# Designing a minibinder against the flagellar protein FliS

Our target was the bacterial flagellar protein FliS.

Target sequence: MQNYTTLNNRRPNMNPYLVKDILEATQQQLVIKLYDLAIVSCKKHELRKTNNAIQALIDALNFEEENASQIATGLFKLYKYCQDQMRNSNYPIVVRILSELRESWVSVFNNN

Starting binder: MSIEERIAKVEKAIIIIEMLESIVRKAIEENPDDEALYEIYRELSKLRRRLESRLSRLEEEARR

Predicted structure:
Amino acid sequence: MQNYTTLNNRRPNMNPYLVKDILEATQQQLVIKLYDLAIVSCKKHELRKTNNAIQALIDALNFEEENASQIATGLFKLYKYCQDQMRNSNYPIVVRILSELRESWVSVFNNN
Amino acid sequence: MSIEERIAKVEKAIIIIEMLESIVRKAIEENPDDEALYEIYRELSKLRRRLESRLSRLEEEARR
């Protein structure tokens, strides 16, 4: 059944955290681990740990490739919003946004 | 580098921006008084429209 997906020609090539395809899997694992760190620390109400993990996600954004920079801009705005919500102690919205982003990336990474 | 590869990349970027819009839309539904969420949604919509314009131009170019 992978076999339904005739579909190497539809392979995602839009990971804004990537510079080279050779490193892609390692970078994907790092991104997911950073989300998990941020989510766990947010559930514990740990402001500095959460915002440091989100800052690592921000720092990893790739703004150089034309299409990836559009995605990176959207992610940057969401990450900054989450950091601000942590400063206001609005933890549930941060957990929700980061969890949905994580699930979206897992879907994108596995869509081959 | 091929025109088909460029189209596919833009199509995938649009899908990802739409996923971000969906996430923000759900957050707005649960936090309807949060003006920052509406601003983020408007900015994501601008990014999507920019990408859709790029896609349209690439598709027209591919027909030449």

Every structure and binding effect here was predicted by computer, not measured at the bench.

## 1. Glu30→Val/Leu37→Met

With Glu30→Val/Leu37→Met, predicted binding weakened relative to the running best, our starting design. On the binder's first helix, Glu30 had formed a salt bridge with the target's Arg96, which uncharged valine only grazed. On the second helix, methionine lay against target Tyr81, as leucine had. The lost charge pair was a plausible culprit, but the mutations came together, so we kept neither.

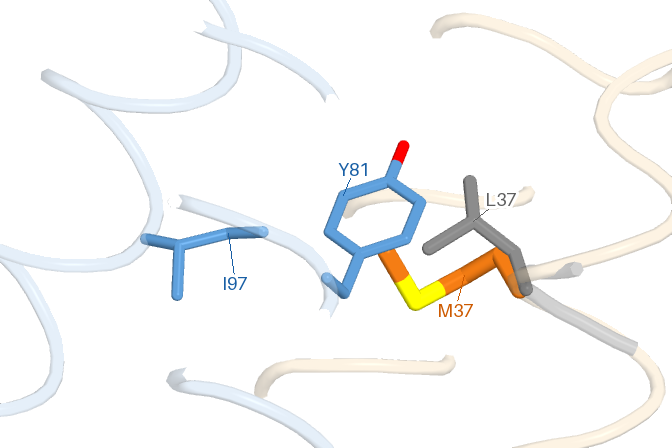
Leu37→Met near target Tyr81 and Ile97, with the old side chain gray, the new one orange and the target's residues blue. Dashes in these pictures mark polar contacts in a single prediction; some don't hold up in repeat predictions, and the text doesn't count them.

## 2. Ile23→Thr

The binder bearing Ile23→Thr underperformed the running best in the predictions. From the first helix, isoleucine had reached the target's Ile97, Glu100 and Leu101. The smaller, more polar threonine let go of Leu101. Binder Lys26 gained a salt bridge to Glu100, apparently too little to repay that hydrophobic contact.

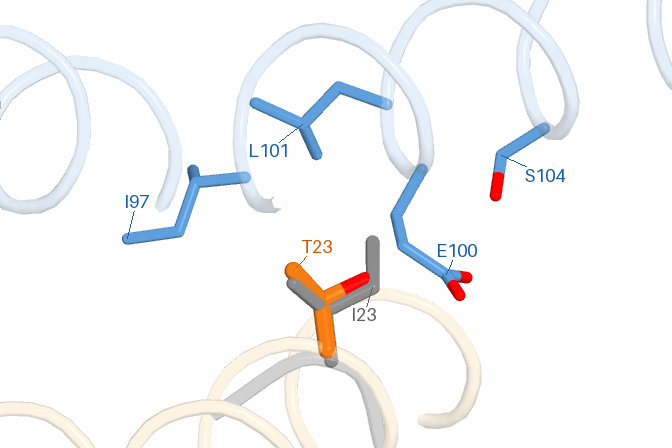
Ile23→Thr beside target Ile97, Glu100, Leu101 and Ser104.

## 3. Ile17→Gly

For the Ile17→Gly variant, modelled binding deteriorated. Isoleucine had rested on the target's Ile71, and glycine, with no side chain, scarcely reached it. Along the same helix, binder Ala13 also lost Ile71, and Leu20 lost target Gly74 and Leu78. Since glycine makes helices more flexible, it may have unsettled this whole stretch.

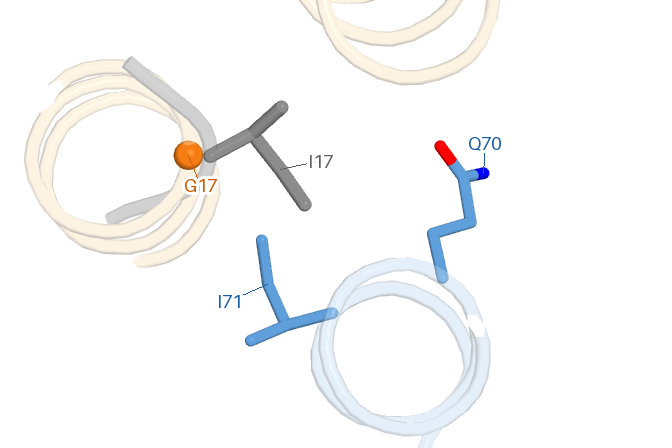
Ile17→Gly beside target Gln70 and Ile71.

## 4. Lys12→Asn/Asp34→Ile

The predicted effect of Lys12→Asn/Asp34→Ile was much weaker binding. The binder's Lys12, on the first helix, had touched target Arg10 and Pro12 and hydrogen-bonded to the Arg10 backbone. Its Asp34, in the loop, had hydrogen-bonded to target Tyr81, something an isoleucine side chain cannot do. This candidate could not be placed reliably on FliS, and we could not divide the blame.

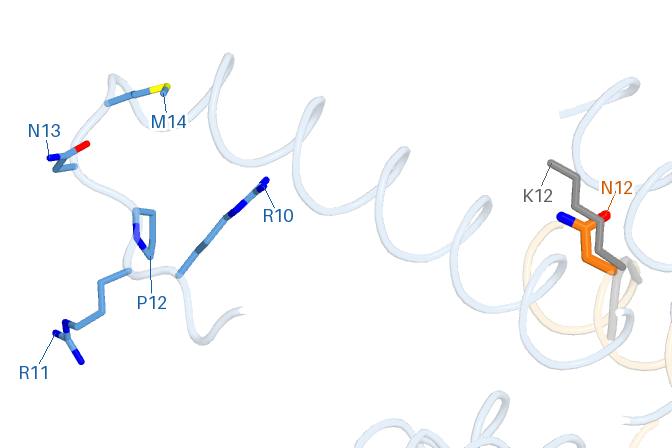
Lys12→Asn beside target Arg10, Arg11, Pro12, Asn13 and Met14.

## 5. Leu37→Phe

Leu37→Phe sharply weakened predicted binding relative to the running best. Leucine had sat against the target's Tyr81, and you might expect another aromatic ring to be welcome there. Yet no trustworthy bound arrangement emerged. Perhaps the bulky, rigid ring did not fit where leucine had.

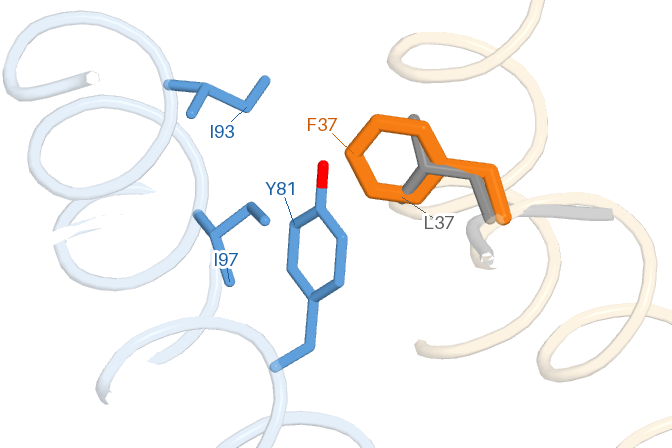
Leu37→Phe near target Tyr81, Ile93 and Ile97.

## 6. Ala13→Tyr

The binder bearing Ala13→Tyr was predicted to underperform the running best. Alanine's small methyl group, on the first helix, had nestled against the target's Ile71. With tyrosine, the binder's placement became uncertain, so we could only infer that this spot had little room for a large ring.

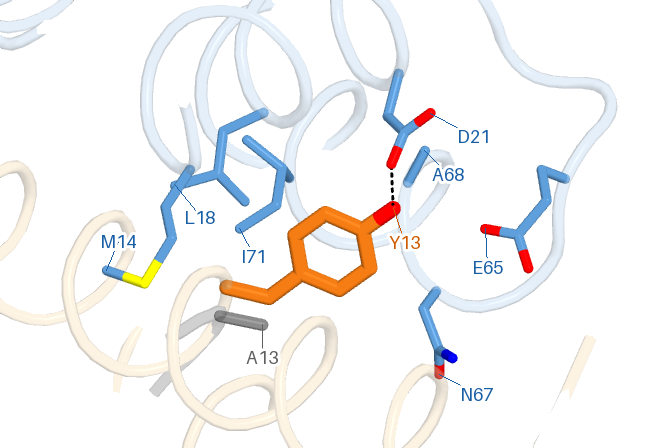
Ala13→Tyr near target Met14, Leu18, Asp21, Glu65, Asn67, Ala68 and Ile71.

## 7. Leu51→Gln

For the Leu51→Gln variant, modelled binding deteriorated. On the second helix, glutamine kept leucine's contact with target Gln70 and even added a hydrogen bond to it. Over on the first helix, however, binder Ile17 lost target Ile71, and Leu20 lost Gly74. The new polar bond seemed to come at the price of packing elsewhere.

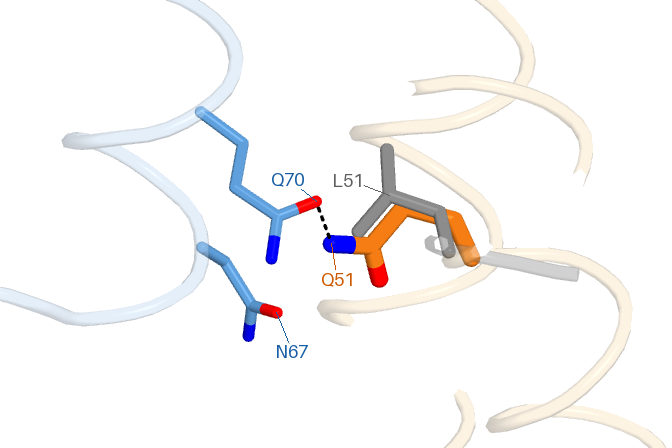
Leu51→Gln beside target Asn67 and Gln70.

## 8. Ile23→Ala

The expected effect of Ile23→Ala was far weaker binding. Alanine removed most of the side chain that had spanned the target's Ile97, Glu100 and Leu101, and the complex no longer had a dependable geometry. This was a bigger setback than threonine, suggesting that the position needed some bulk.

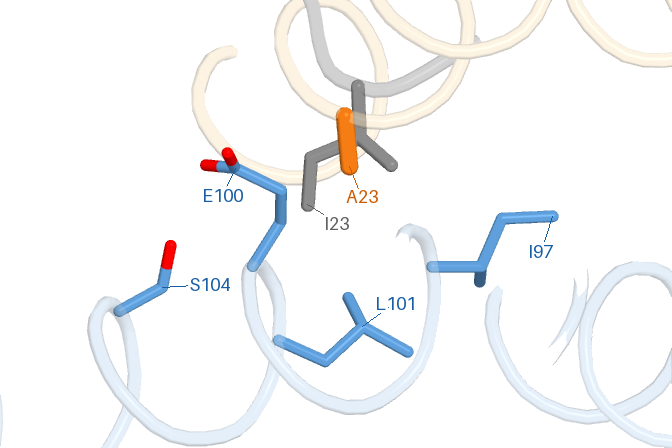
Ile23→Ala beside target Ile97, Glu100, Leu101 and Ser104.

## 9. Leu37→Thr

With Leu37→Thr, computed binding weakened relative to the running best. Threonine still touched the target's Tyr81, so the contacts alone did not explain the drop. Being shorter and more polar, it may simply have covered the ring less well.

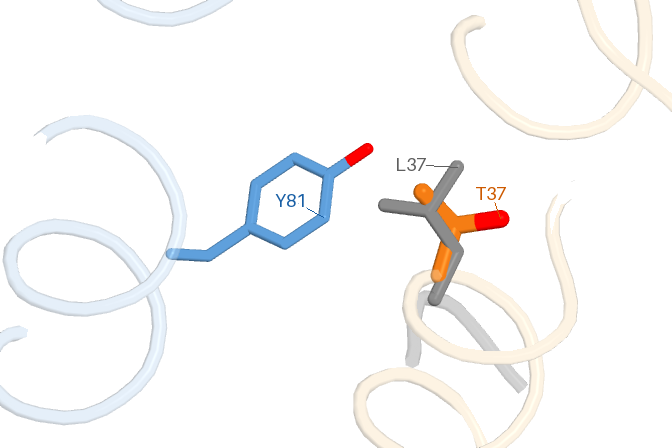
Leu37→Thr beside target Tyr81.

## 10. Leu37→His

The binder bearing Leu37→His fell far short of the running best in predicted binding. As with phenylalanine, replacing the leucine beside target Tyr81 with a ring left no convincing complex. Both the polar and the nonpolar ring had fared badly, which pointed to shape as the problem.

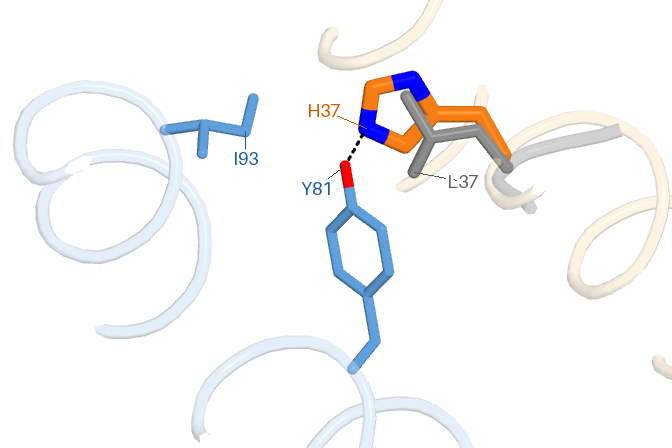
Leu37→His near target Tyr81 and Ile93.

## 11. Ile16→Tyr/Glu30→Asp

For the Ile16→Tyr/Glu30→Asp variant, binding was expected to deteriorate. Both sites lay on the first helix. Tyrosine kept isoleucine's contact with target Ile71 and also reached Val108. The shorter aspartate preserved the salt bridge to target Arg96 but no longer lay against it. Either mutation might have been responsible, and the starting design remained the running best.

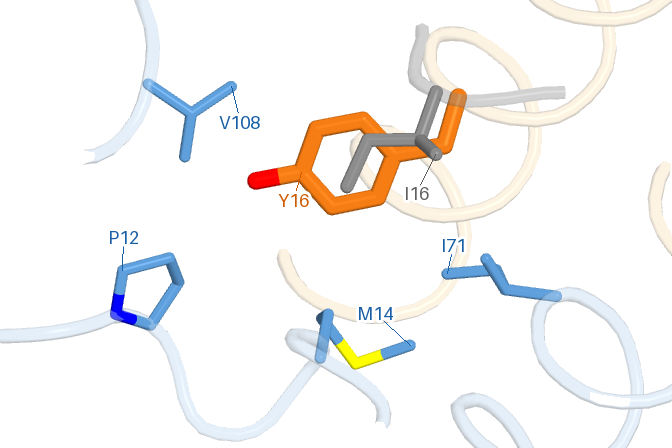
Ile16→Tyr near target Pro12, Met14, Ile71 and Val108.

## 12. Glu43→Thr

The predicted effect of Glu43→Thr was stronger binding. This second-helix position lay against the target's Lys77 both before and after, so the contacts gave no clear reason. Glutamate had formed no salt bridge there, and a compact, neutral side chain may have been easier to bury. We carried this candidate forward as the running best.

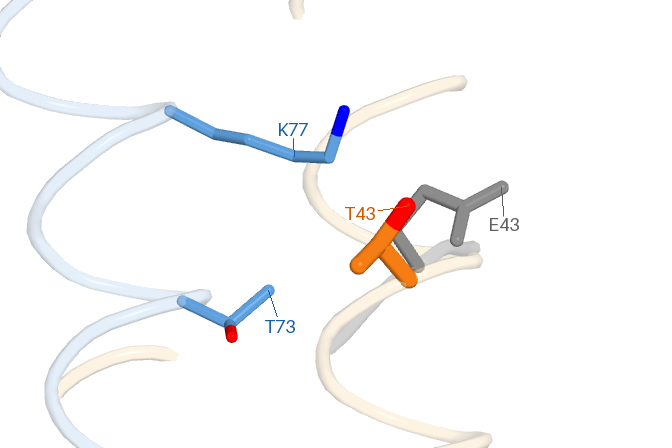
Glu43→Thr beside target Thr73 and Lys77.

## 13. Ile17→Arg/Leu47→Met

With Ile17→Arg/Leu47→Met, predicted binding weakened relative to the new running best. Charged arginine all but gave up isoleucine's contact with the target's hydrophobic Ile71. On the second helix, methionine kept leucine's contact with target Gln70 but traded Thr73 for Ile71. Binder Thr43 gained a hydrogen bond to target Lys77, while Leu20 and Leu44 both lost target Gly74. Disturbed packing was a plausible cause, though neither mutation was tested alone.

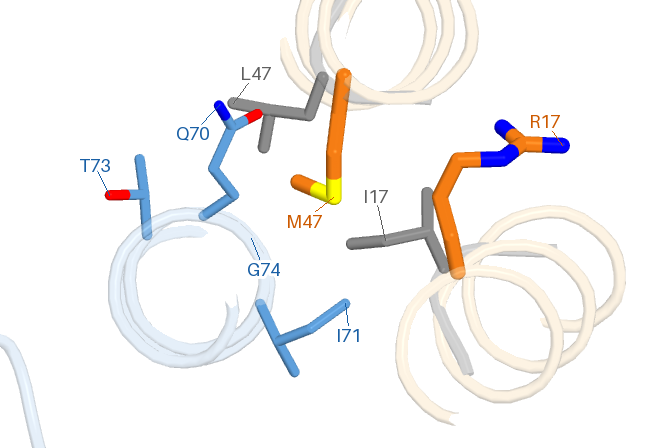
Leu47→Met and Ile17→Arg near target Gln70, Ile71, Thr73 and Gly74.

## 14. Lys12→Leu

The binder bearing Lys12→Leu performed about like the running best in the predictions. In that design, Lys12 no longer had a consistent partner on the target. Leucine found the target's Leu18 and Ile22, but these hydrophobic contacts brought no clear benefit, and lysine stayed.

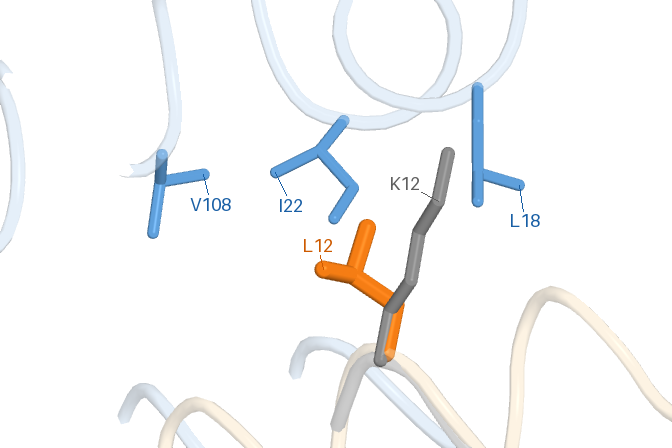
Lys12→Leu near target Leu18, Ile22 and Val108.

## 15. Val10→Thr/Leu47→Ser

For the Val10→Thr/Leu47→Ser variant, modelled binding improved greatly. On the first helix, valine had only brushed the target's Asn67, whereas threonine, similar in shape but carrying a hydroxyl, hydrogen-bonded to it. On the second, leucine had leaned on target Gln70 and Thr73. Serine stayed against Gln70 and hydrogen-bonded to both its side chain and its backbone.

The neighbours adjusted too. Binder Ala13 gained contact with target Asn67, Ile16 with Val108, and Thr43 with Thr73, while binder Leu20 lost Gly74 and Arg50 lost its hydrogen bond to Gln70. Small hydroxyl-bearing residues seemed to suit this polar patch, though we could not credit either separately. Both entered the running best.

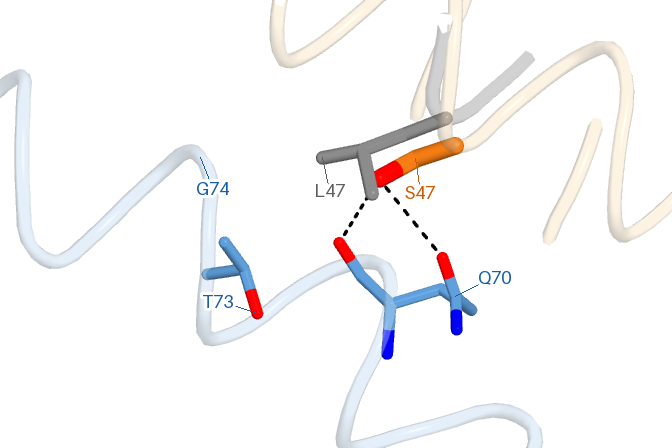
Leu47→Ser beside target Gln70, Thr73 and Gly74.

## 16. Ile23→Thr

The expected effect of Ile23→Thr, now in this background, was binding neither clearly stronger nor weaker. This time threonine kept the target's Leu101 along with Ile97 and Glu100. Binder Lys26 picked up contact with Glu100 and Ala27 with Ile97, while Thr43 lost target Thr73. Threonine's earlier cost thus seemed to depend on how the rest of the binder sat. We kept isoleucine.

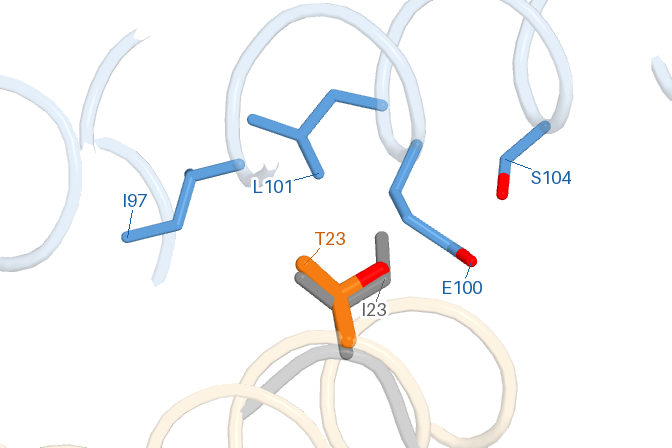
Ile23→Thr beside target Ile97, Glu100, Leu101 and Ser104.

## What FliS wanted from a binder

The best design overall was candidate 15, carrying Val10→Thr/Glu43→Thr/Leu47→Ser. It was predicted to bind far better than the start, with a confidently modelled interface.

Final binder: MSIEERIAKTEKAIIIIEMLESIVRKAIEENPDDEALYEIYRTLSKSRRRLESRLSRLEEEARR

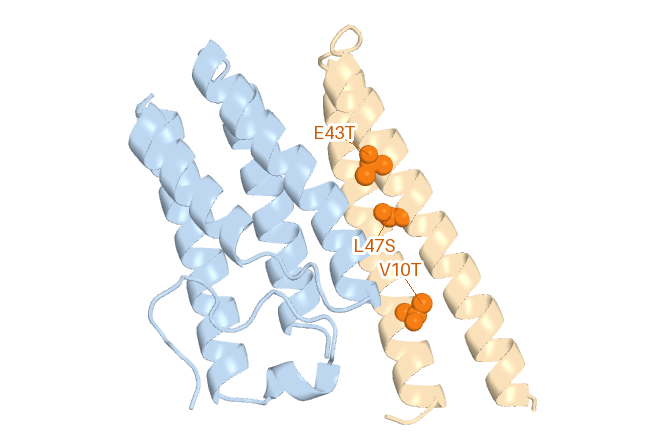
The final complex, with the target pale blue, the binder pale orange and the side chains that differ from the start as orange spheres.

So what did the predictions favor? First, a well-fitted hydrophobic face. The binder's small Ala13 and aliphatic Ile16 and Ile17 gathered around target Ile71, Ile23 reached Ile97 and Leu101, and Leu37 met Tyr81. Binder Met19, Leu20, Val24, Ile40 and Leu44 extended that face but were never varied.

Second, they favored small hydroxyl side chains opposite polar target residues: Thr10 at Asn67, Ser47 at Gln70, and Thr43 at Lys77, to which it hydrogen-bonded in the final model. That model also paired binder Glu30 with target Arg96, Glu39 with Lys77, Arg54 with Glu66, and Asp34 with Tyr81, though none of these pairings was tested in isolation.

The predictions argued against rings at binder positions 13 and 37, stripping down the side chain at 17 or 23, and putting threonine at 37 or glutamine at 51. An added hydrogen bond or hydrophobic contact was not enough by itself, and had to be weighed against what happened across the rest of the interface.